The target is a sensory transduction regulator from Desulfatibacillum alkenivorans DSM 16219.

Target sequence: MKTENLVLAVKLWLRQNGYRLAEDRVEEHDHLLRAHQEYGGKPFELKIIINSTATSLQMKYLGALDITPRTLEIINTINTYNGYDKVFFDEESRTLTGMTRFPSGSIFKNEIIDLVGKMLLIIKEIRSVA

Starting minibinder sequence: SLSPELRLLWRFILAARRARETGDTSEARRVLAGFPASNFSNPDDRESYARIRASLQGGADIRTVHEAAAELQIKILQREL

Backbone model:
């Protein structure tokens, strides 16, 4: 019951904020949402997994980045901040990837926009040294 | 290198996250009090920040103020990408 209400609230928020929903399915106790958005013309994919106890976010920047030892150090430096979120370069998909997990009773809006802000900050810093 | 506006918003967002964990908003309030709206060069950003600052002074819920600040941060970053 609570999970269903949270899923509806998340989907409404995504629509209101210009996300285009690409996947919406249930797998046992998990509800998976996948959506796309642009920030500053840059393409992002957001995956959200919701169950009764926790919500997980995975955001991927789908654009090209010049990954060098210097830019990896920027990612590492910014990634030392507290919280449950982390941003890293995923070698397998070759994307800048941000992840966080929080209790399903937490304010998901703040978690999403904080993750977006952190990723945009990293992208800006990486581009400034390329 | 981050502009003073972006560094302020980042500092505030971190303080707001800590306030949500601790229940103490004093750090978050000090961060905004220490940065006048006139330091924002873009007029639309200045107006948005002034409303954010005033709302926290007026006792608005830290979670709501946090959301507004993060949205302003994203708006500024999008222009700079």
């Amino acid at each position: 019951m609570k999970t269903e209400n949270l899923v509806l609230a998340v989907k409404l928020w995504l629509r209101q904020n210009g996300y285009r929903l690409a996947e919406d399915r249930v797998e046992e106790h998990d509800h998976l949402l996948r959506a796309h958005q642009e920030y500053g013309g840059k393409p992002f994919e957001l995956k959200i997994i919701i169950n009764s106890t926790a919500t997980s976010l995975q955001m991927k920047y789908l654009g090209a980045l010049d990954i060098t030892p210097r830019t990896l150090e920027i990612i590492n430096t910014i990634n030392t901040y507290n919280g449950y979120d982390k941003v890293f370069f995923d070698e397998e998909s070759r994307t800048l990837t941000g992840m966080t997990r929080f209790p399903s009773g937490s304010i998901f809006k703040n978690e999403i926009i904080d993750l977006v802000g952190k990723m945009l900050l990293i992208i800006k810093e990486i581009r400034s040294v390329a | 290198s981050l502009s003073p506006e972006l560094r302020l918003l980042w500092r505030f967002i971190l303080a707001a996250r800590r306030a949500r964990e601790t229940g103490d908003t004093s750090e978050a309030r000090r961060v905004l009090a220490g940065f006048p709206a006139s330091n924002f060069s873009n007029p639309d950003d200045r107006e948005s920040y002034a409303r954010i600052r005033a709302s926290l002074q007026g006792g608005a819920d830290i979670r709501t103020v946090h959301e507004a600040a993060a949205e302003l941060q994203i708006k500024i970053l999008q222009r700079e990408l």

Every structure and binding effect described here is computed rather than measured.

## Mutant 1

Changing binder Leu81 to Trp makes predicted affinity fall sharply. This C-terminal leucine rests against target Lys42, Ile123 and Lys124. Tryptophan spreads onto target Tyr39, Gly40, Phe44 and Leu120 but leaves Lys124, which also loses its packing with binder Glu80. The wider footprint apparently cannot compensate. The starting design remains the template, the best design so far.

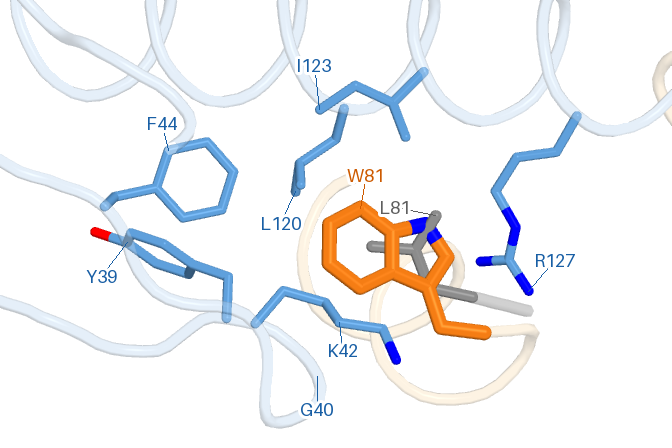
Leu81 to Trp, with the old side chain gray, the new one orange and target residues, including Lys42, Phe44 and Ile123, blue. These views use one predicted model apiece and draw its polar contacts as dashes; the text follows the consensus of the predictions, so the two can differ.

## Mutant 2

Binder Leu81 to Arg is computed to be unfavorable. Leucine's packing gives way to glancing contact with target Lys42 and Arg127, and binder Gln78 loses its hydrogen bond to the target's Gly40 backbone. A positive charge probably sits poorly among these basic residues.

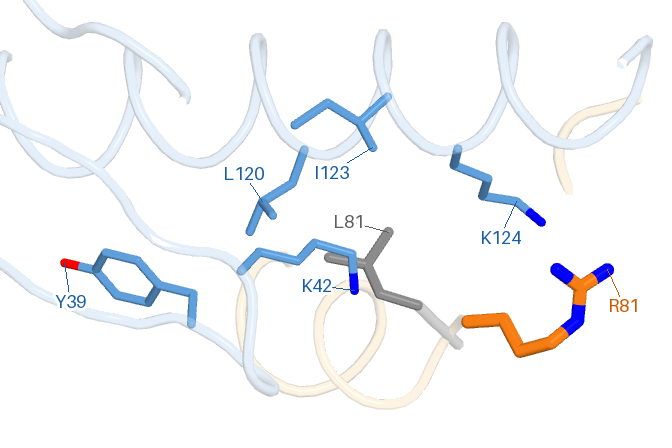
Leu81 to Arg beside target Lys42, Ile123 and Lys124.

## Mutant 3

Arg63 to Phe and Gln78 to Asn, both in binder helix 4, leave predicted affinity about level. Phenylalanine lies against target Ile107 as arginine does, and the shorter amide still touches target Tyr39 and hydrogen bonds to Gly40. With these contacts preserved, little seems to change, and neither mutation is kept.

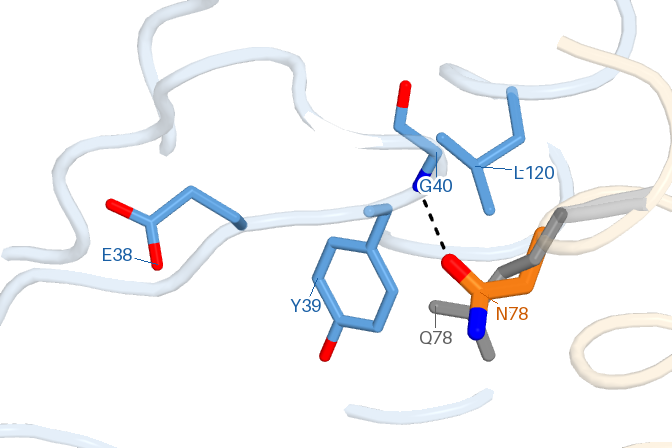
Gln78 to Asn near target Tyr39 and Gly40.

## Mutant 4

For binder Leu81 to Phe, the predicted effect is negative. The ring keeps target Lys42 and Ile123 and adds Gly40 and Leu120, but misses Lys124. Tryptophan and arginine give up that same contact, suggesting that leucine's fit against the lysine matters.

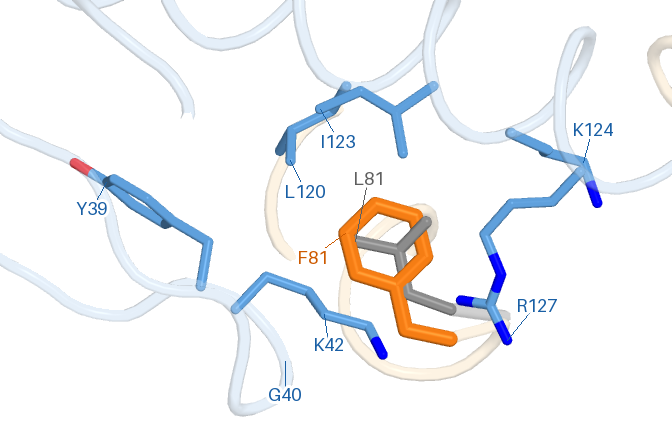
Leu81 to Phe among target Lys42, Leu120, Ile123 and Lys124.

## Mutant 5

His66 to Tyr, in binder helix 4, is predicted to be damaging. Both side chains hydrogen bond to target Asp114, and tyrosine also leans on it. Elsewhere, binder Arg20 gains a salt bridge to that aspartate, but binder Arg17 loses one to target Glu111, and some packing against target Ile107 and Ile113 disappears. The longer ring may shift how the binder sits.

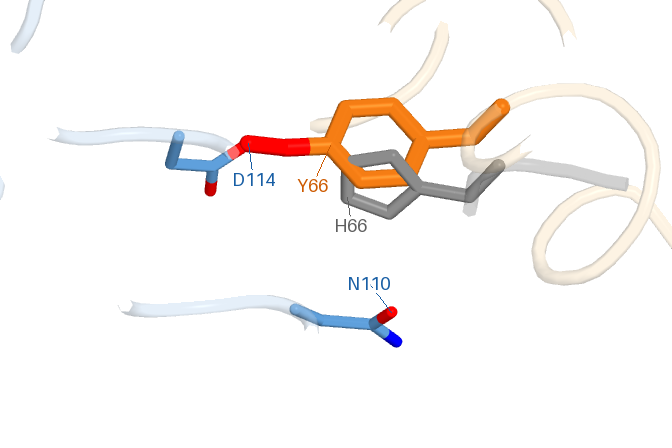
His66 to Tyr with target Asn110 and Asp114.

## Mutant 6

With Leu2 to Phe in the binder's opening loop and Arg17 to Ile in helix 1, predicted affinity falls. Position 2 still meets target Leu121 and Glu125. Isoleucine only grazes target Asn82 and cannot replace arginine's salt bridges to target Glu111 and Asp114. That loss is the likelier cause, although neither mutation is tested alone.

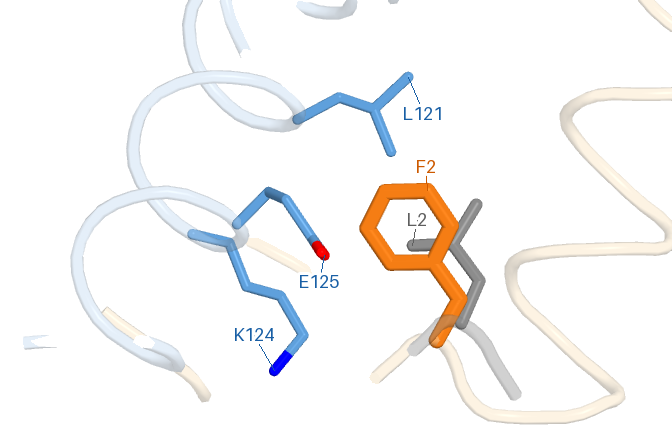
Leu2 to Phe beside target Leu121 and Glu125.

## Mutant 7

Gln73 to Trp and Ile74 to Met, in binder helix 4, are together computed to be strongly unfavorable. Glutamine hardly reaches target Gly117, whereas tryptophan covers it and Leu121, which loses contact with binder Leu77. Methionine retains target Tyr39, Val116 and Leu120 but drops Ile113. Crowding by the indole, loss of isoleucine's branched shape, or both could be responsible.

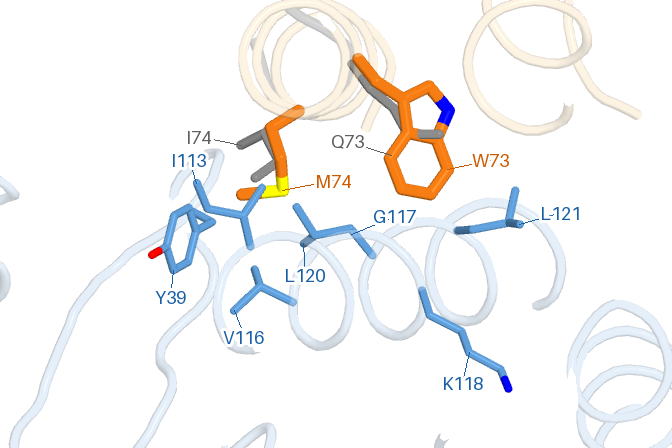
Gln73 to Trp and Ile74 to Met facing target Tyr39, Ile113, Gly117 and Leu121.

## Mutant 8

Binder Leu2 to Val is predicted to be tolerated, with no clear gain. Valine keeps the contacts with target Leu121 and Glu125 and adds a backbone hydrogen bond to the latter. A smaller hydrophobic residue seems sufficient, but the template retains leucine.

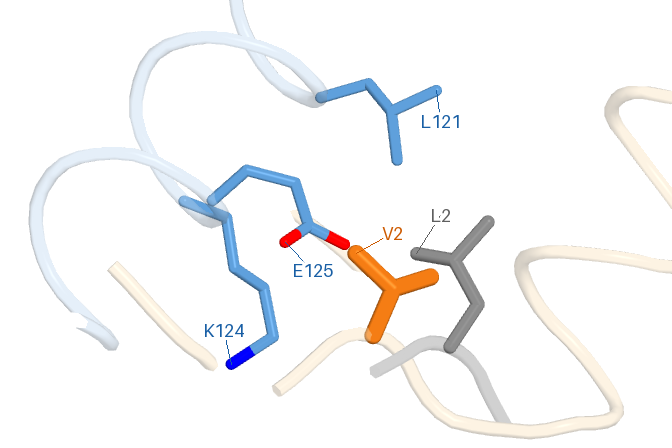
Leu2 to Val near target Leu121, Lys124 and Glu125.

## Mutant 9

Trimming Leu77 to Ala in binder helix 4 has an essentially neutral predicted effect. Leucine spans target Leu120, Leu121 and Lys124, while alanine reaches only Leu120. Binder Leu6 and Gln73 now settle against target Leu121 and Gly117, respectively, which may compensate. The mutation is not kept.

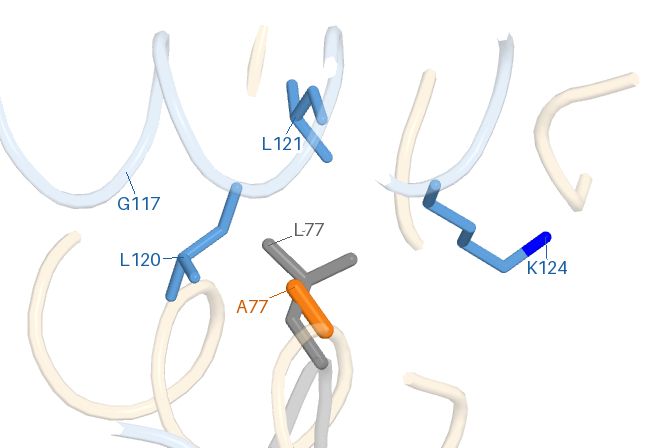
Leu77 to Ala opposite target Leu120, Leu121 and Lys124.

## Mutant 10

When binder Leu77 is changed to Phe, predicted affinity falls steeply. The ring touches the same target residues as leucine, so the contacts do not explain the result. Since alanine is tolerated, the space may simply be too tight for a rigid aromatic group.

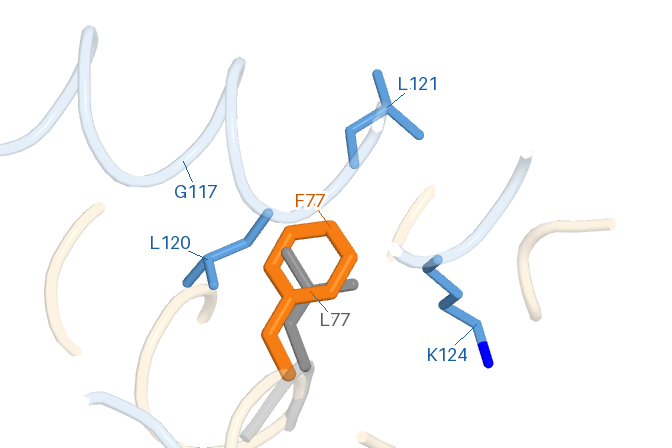
Leu77 to Phe opposite target Leu120, Leu121 and Lys124.

## Mutant 11

Ala70 to Trp, in binder helix 4, is predicted to be severely damaging. Alanine touches only target Ile113. Tryptophan also reaches target Gly117 and hydrogen bonds to Asp114, but binder Ile74 loses its hold on target Ile113. The bulk plausibly wedges the helices apart. The template is still the starting design.

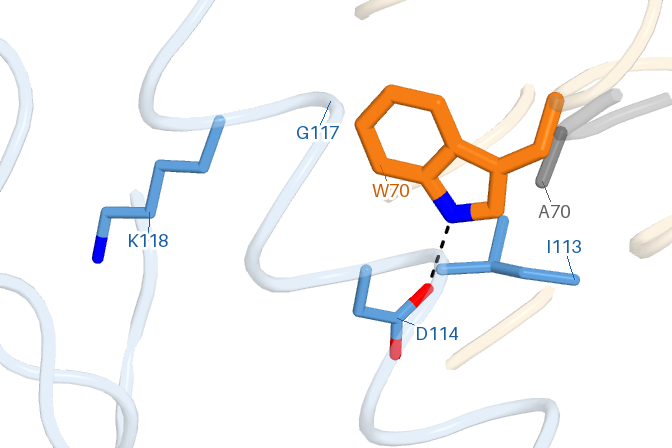
Ala70 to Trp with target Ile113, Asp114 and Gly117.

## Mutant 12

Combining binder Gln73 to Leu with Gln78 to Glu makes predicted affinity rise. Leucine lies across target Gly117 and Leu121, a nonpolar patch that glutamine only skims. Glutamate preserves the contacts with target Tyr39 and Gly40, including the backbone hydrogen bond. Binder Trp10 and Ala70 lose contact with target Tyr81 and Ile113, respectively. The new hydrophobic packing could explain the gain, but neither mutation is isolated. Both enter the template.

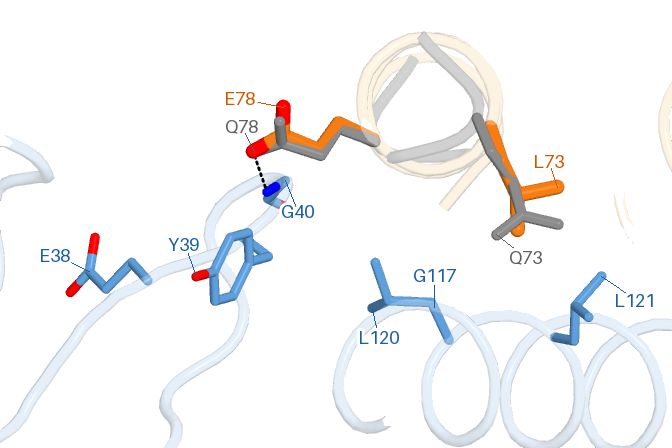
Gln73 to Leu and Gln78 to Glu with target Tyr39, Gly40, Gly117 and Leu121.

## Mutant 13

For Trp10 to Tyr in binder helix 1, paired with Glu78 to Phe, the predicted effect is strongly negative. Tyrosine keeps target Leu121, trades Lys118 for Tyr81 and hydrogen bonds to Asn82. Phenylalanine loses the hydrogen bond to target Gly40, and binder Leu73 comes away from its patch. Either mutation could be unseating the binder.

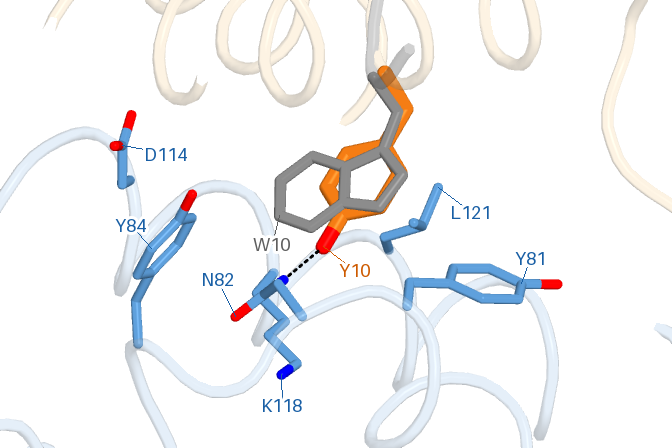
Trp10 to Tyr near target Tyr81, Asn82, Lys118 and Leu121.

## Mutant 14

Binder Glu78 to Ser is computed to be roughly neutral. Serine merely brushes target Tyr39 and Gly40 and lacks the hydrogen bond, while binder Ala70 regains target Ile113. Neither that bond nor the negative charge appears essential, which points toward Leu73 as the useful part of mutant 12. Glu78 stays in the template.

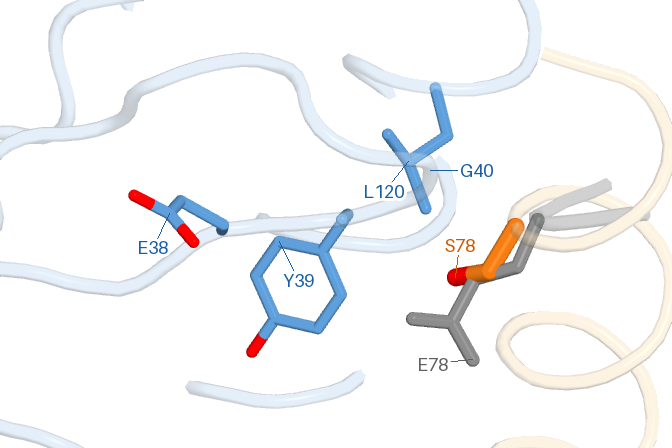
Glu78 to Ser beside target Tyr39, Gly40 and Leu120.

## Mutant 15

Binder His66 to Gln is predicted to be advantageous. Glutamine preserves the hydrogen bond to target Asp114 while moving its packing from that residue to Asn110. Binder Arg17 gains a salt bridge to target Asp85, and binder Arg63 a hydrogen bond to the target's Ser106 backbone. A flexible amide may fit this polar spot better than a histidine or tyrosine ring. Gln66 joins the template.

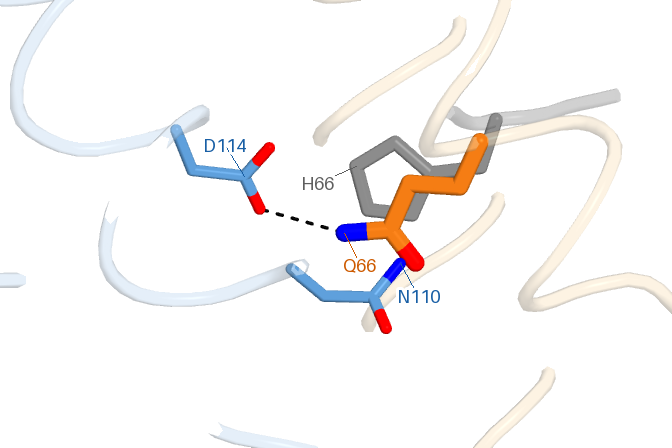
His66 to Gln with target Asn110 and Asp114.

## Mutant 16

Arg20 to Leu in binder helix 1, together with Ala70 to Arg, makes predicted affinity fall sharply. Leucine forfeits the salt bridge to target Glu111 and finds no lasting partner. The new arginine bonds to target Asn110 and Asp114, but the bonds just gained by binder Arg17 and Arg63 disappear. Both the lost charge pair and bulk at position 70 may contribute.

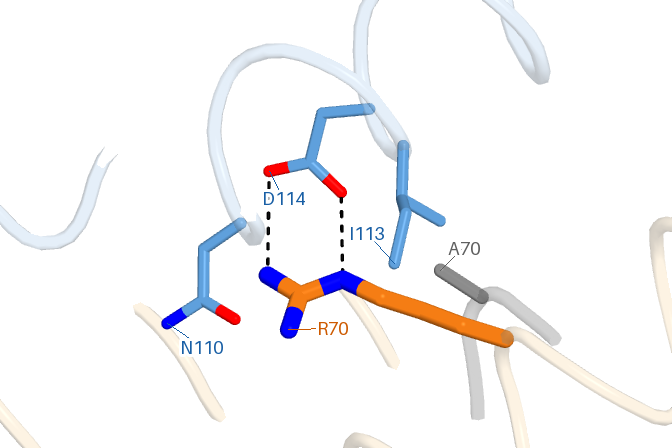
Ala70 to Arg facing target Asn110, Ile113 and Asp114.

## Mutant 17

Binder Arg20 to Asp is computed to be unfavorable. The salt bridge to target Glu111 vanishes with no stable contact in its place, and binder Arg63 loses its hydrogen bonding to target Ser106. As with leucine, the positive charge is probably missed, and aspartate may also repel the acidic surface.

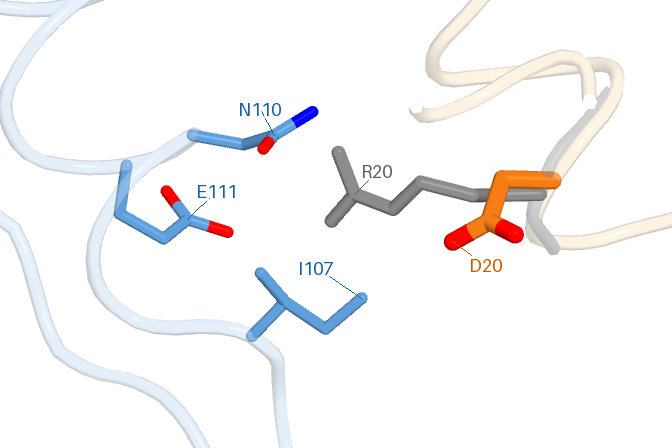
Arg20 to Asp near target Ile107, Asn110 and Glu111.

## Mutant 18

With binder Ala70 to Gly, the predicted effect is positive. Alanine rests on target Ile113, whereas glycine scarcely reaches it. Binder Leu2 gains target Lys124, and binder Trp10 loses target Asn82. These contacts offer no clear explanation. Glycine usually costs helix stability, but here it may let the helices sit closer, consistent with the results for tryptophan and arginine. Gly70 is kept.

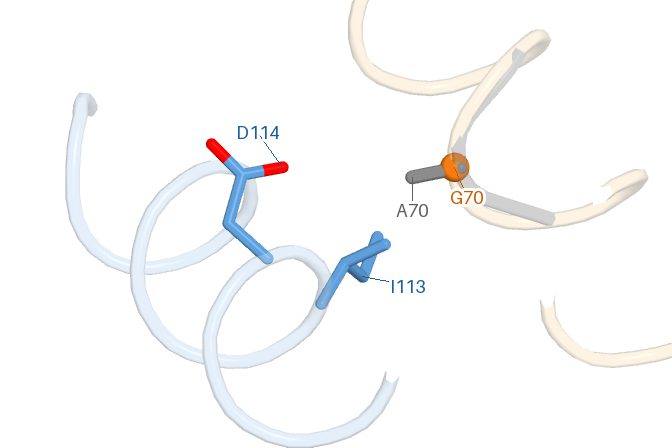
Ala70 to Gly beside target Ile113 and Asp114.

## Final design

Mutant 18 is the best design overall, carrying His66 to Gln, Ala70 to Gly, Gln73 to Leu and Gln78 to Glu. Its predicted affinity is far above that of the start, and its interface is modelled with confidence.

Final sequence: SLSPELRLLWRFILAARRARETGDTSEARRVLAGFPASNFSNPDDRESYARIRASLQGGADIRTVQEAAGELLIKILEREL

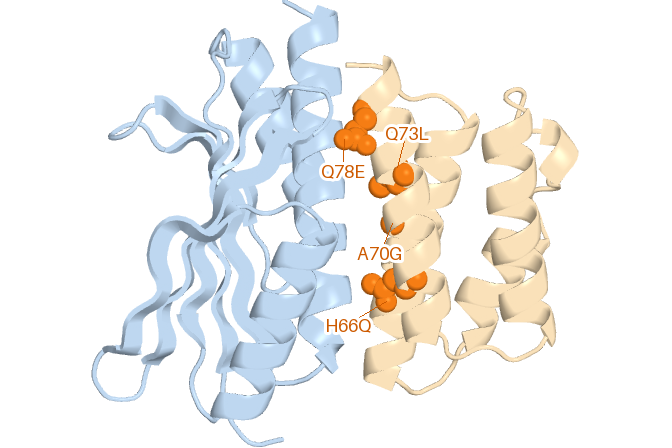
The final complex, with the target pale blue, the binder pale orange and the side chains that differ from the start as orange spheres.

## What the target wants

The predictions favor a binder helix that lays medium-sized aliphatic side chains along the target's nonpolar face. Binder Leu73 covers target Gly117 and Leu121, binder Ile74 meets target Tyr39, Ile113, Val116 and Leu120, and binder Leu81 fits against target Lys42 and Lys124. Binder Leu2, Trp10 and Leu77 surround target Leu121, though valine serves at position 2 and alanine at 77. Position 70 does best with glycine.

Around the target's acidic Glu111 and Asp114, the predictions favor arginines at binder positions 17 and 20 and a hydrogen-bonding glutamine at 66. Binder position 78 accepts several polar side chains.

They disfavor removing those arginines, placing aromatic rings at binder positions 70, 77 or 81, and using tyrosine at 66 or arginine at 81. Aromatics at 73 and 78 are also suspect, though tested only alongside other mutations. On this surface, a larger side chain often touches more of the target while lowering predicted affinity.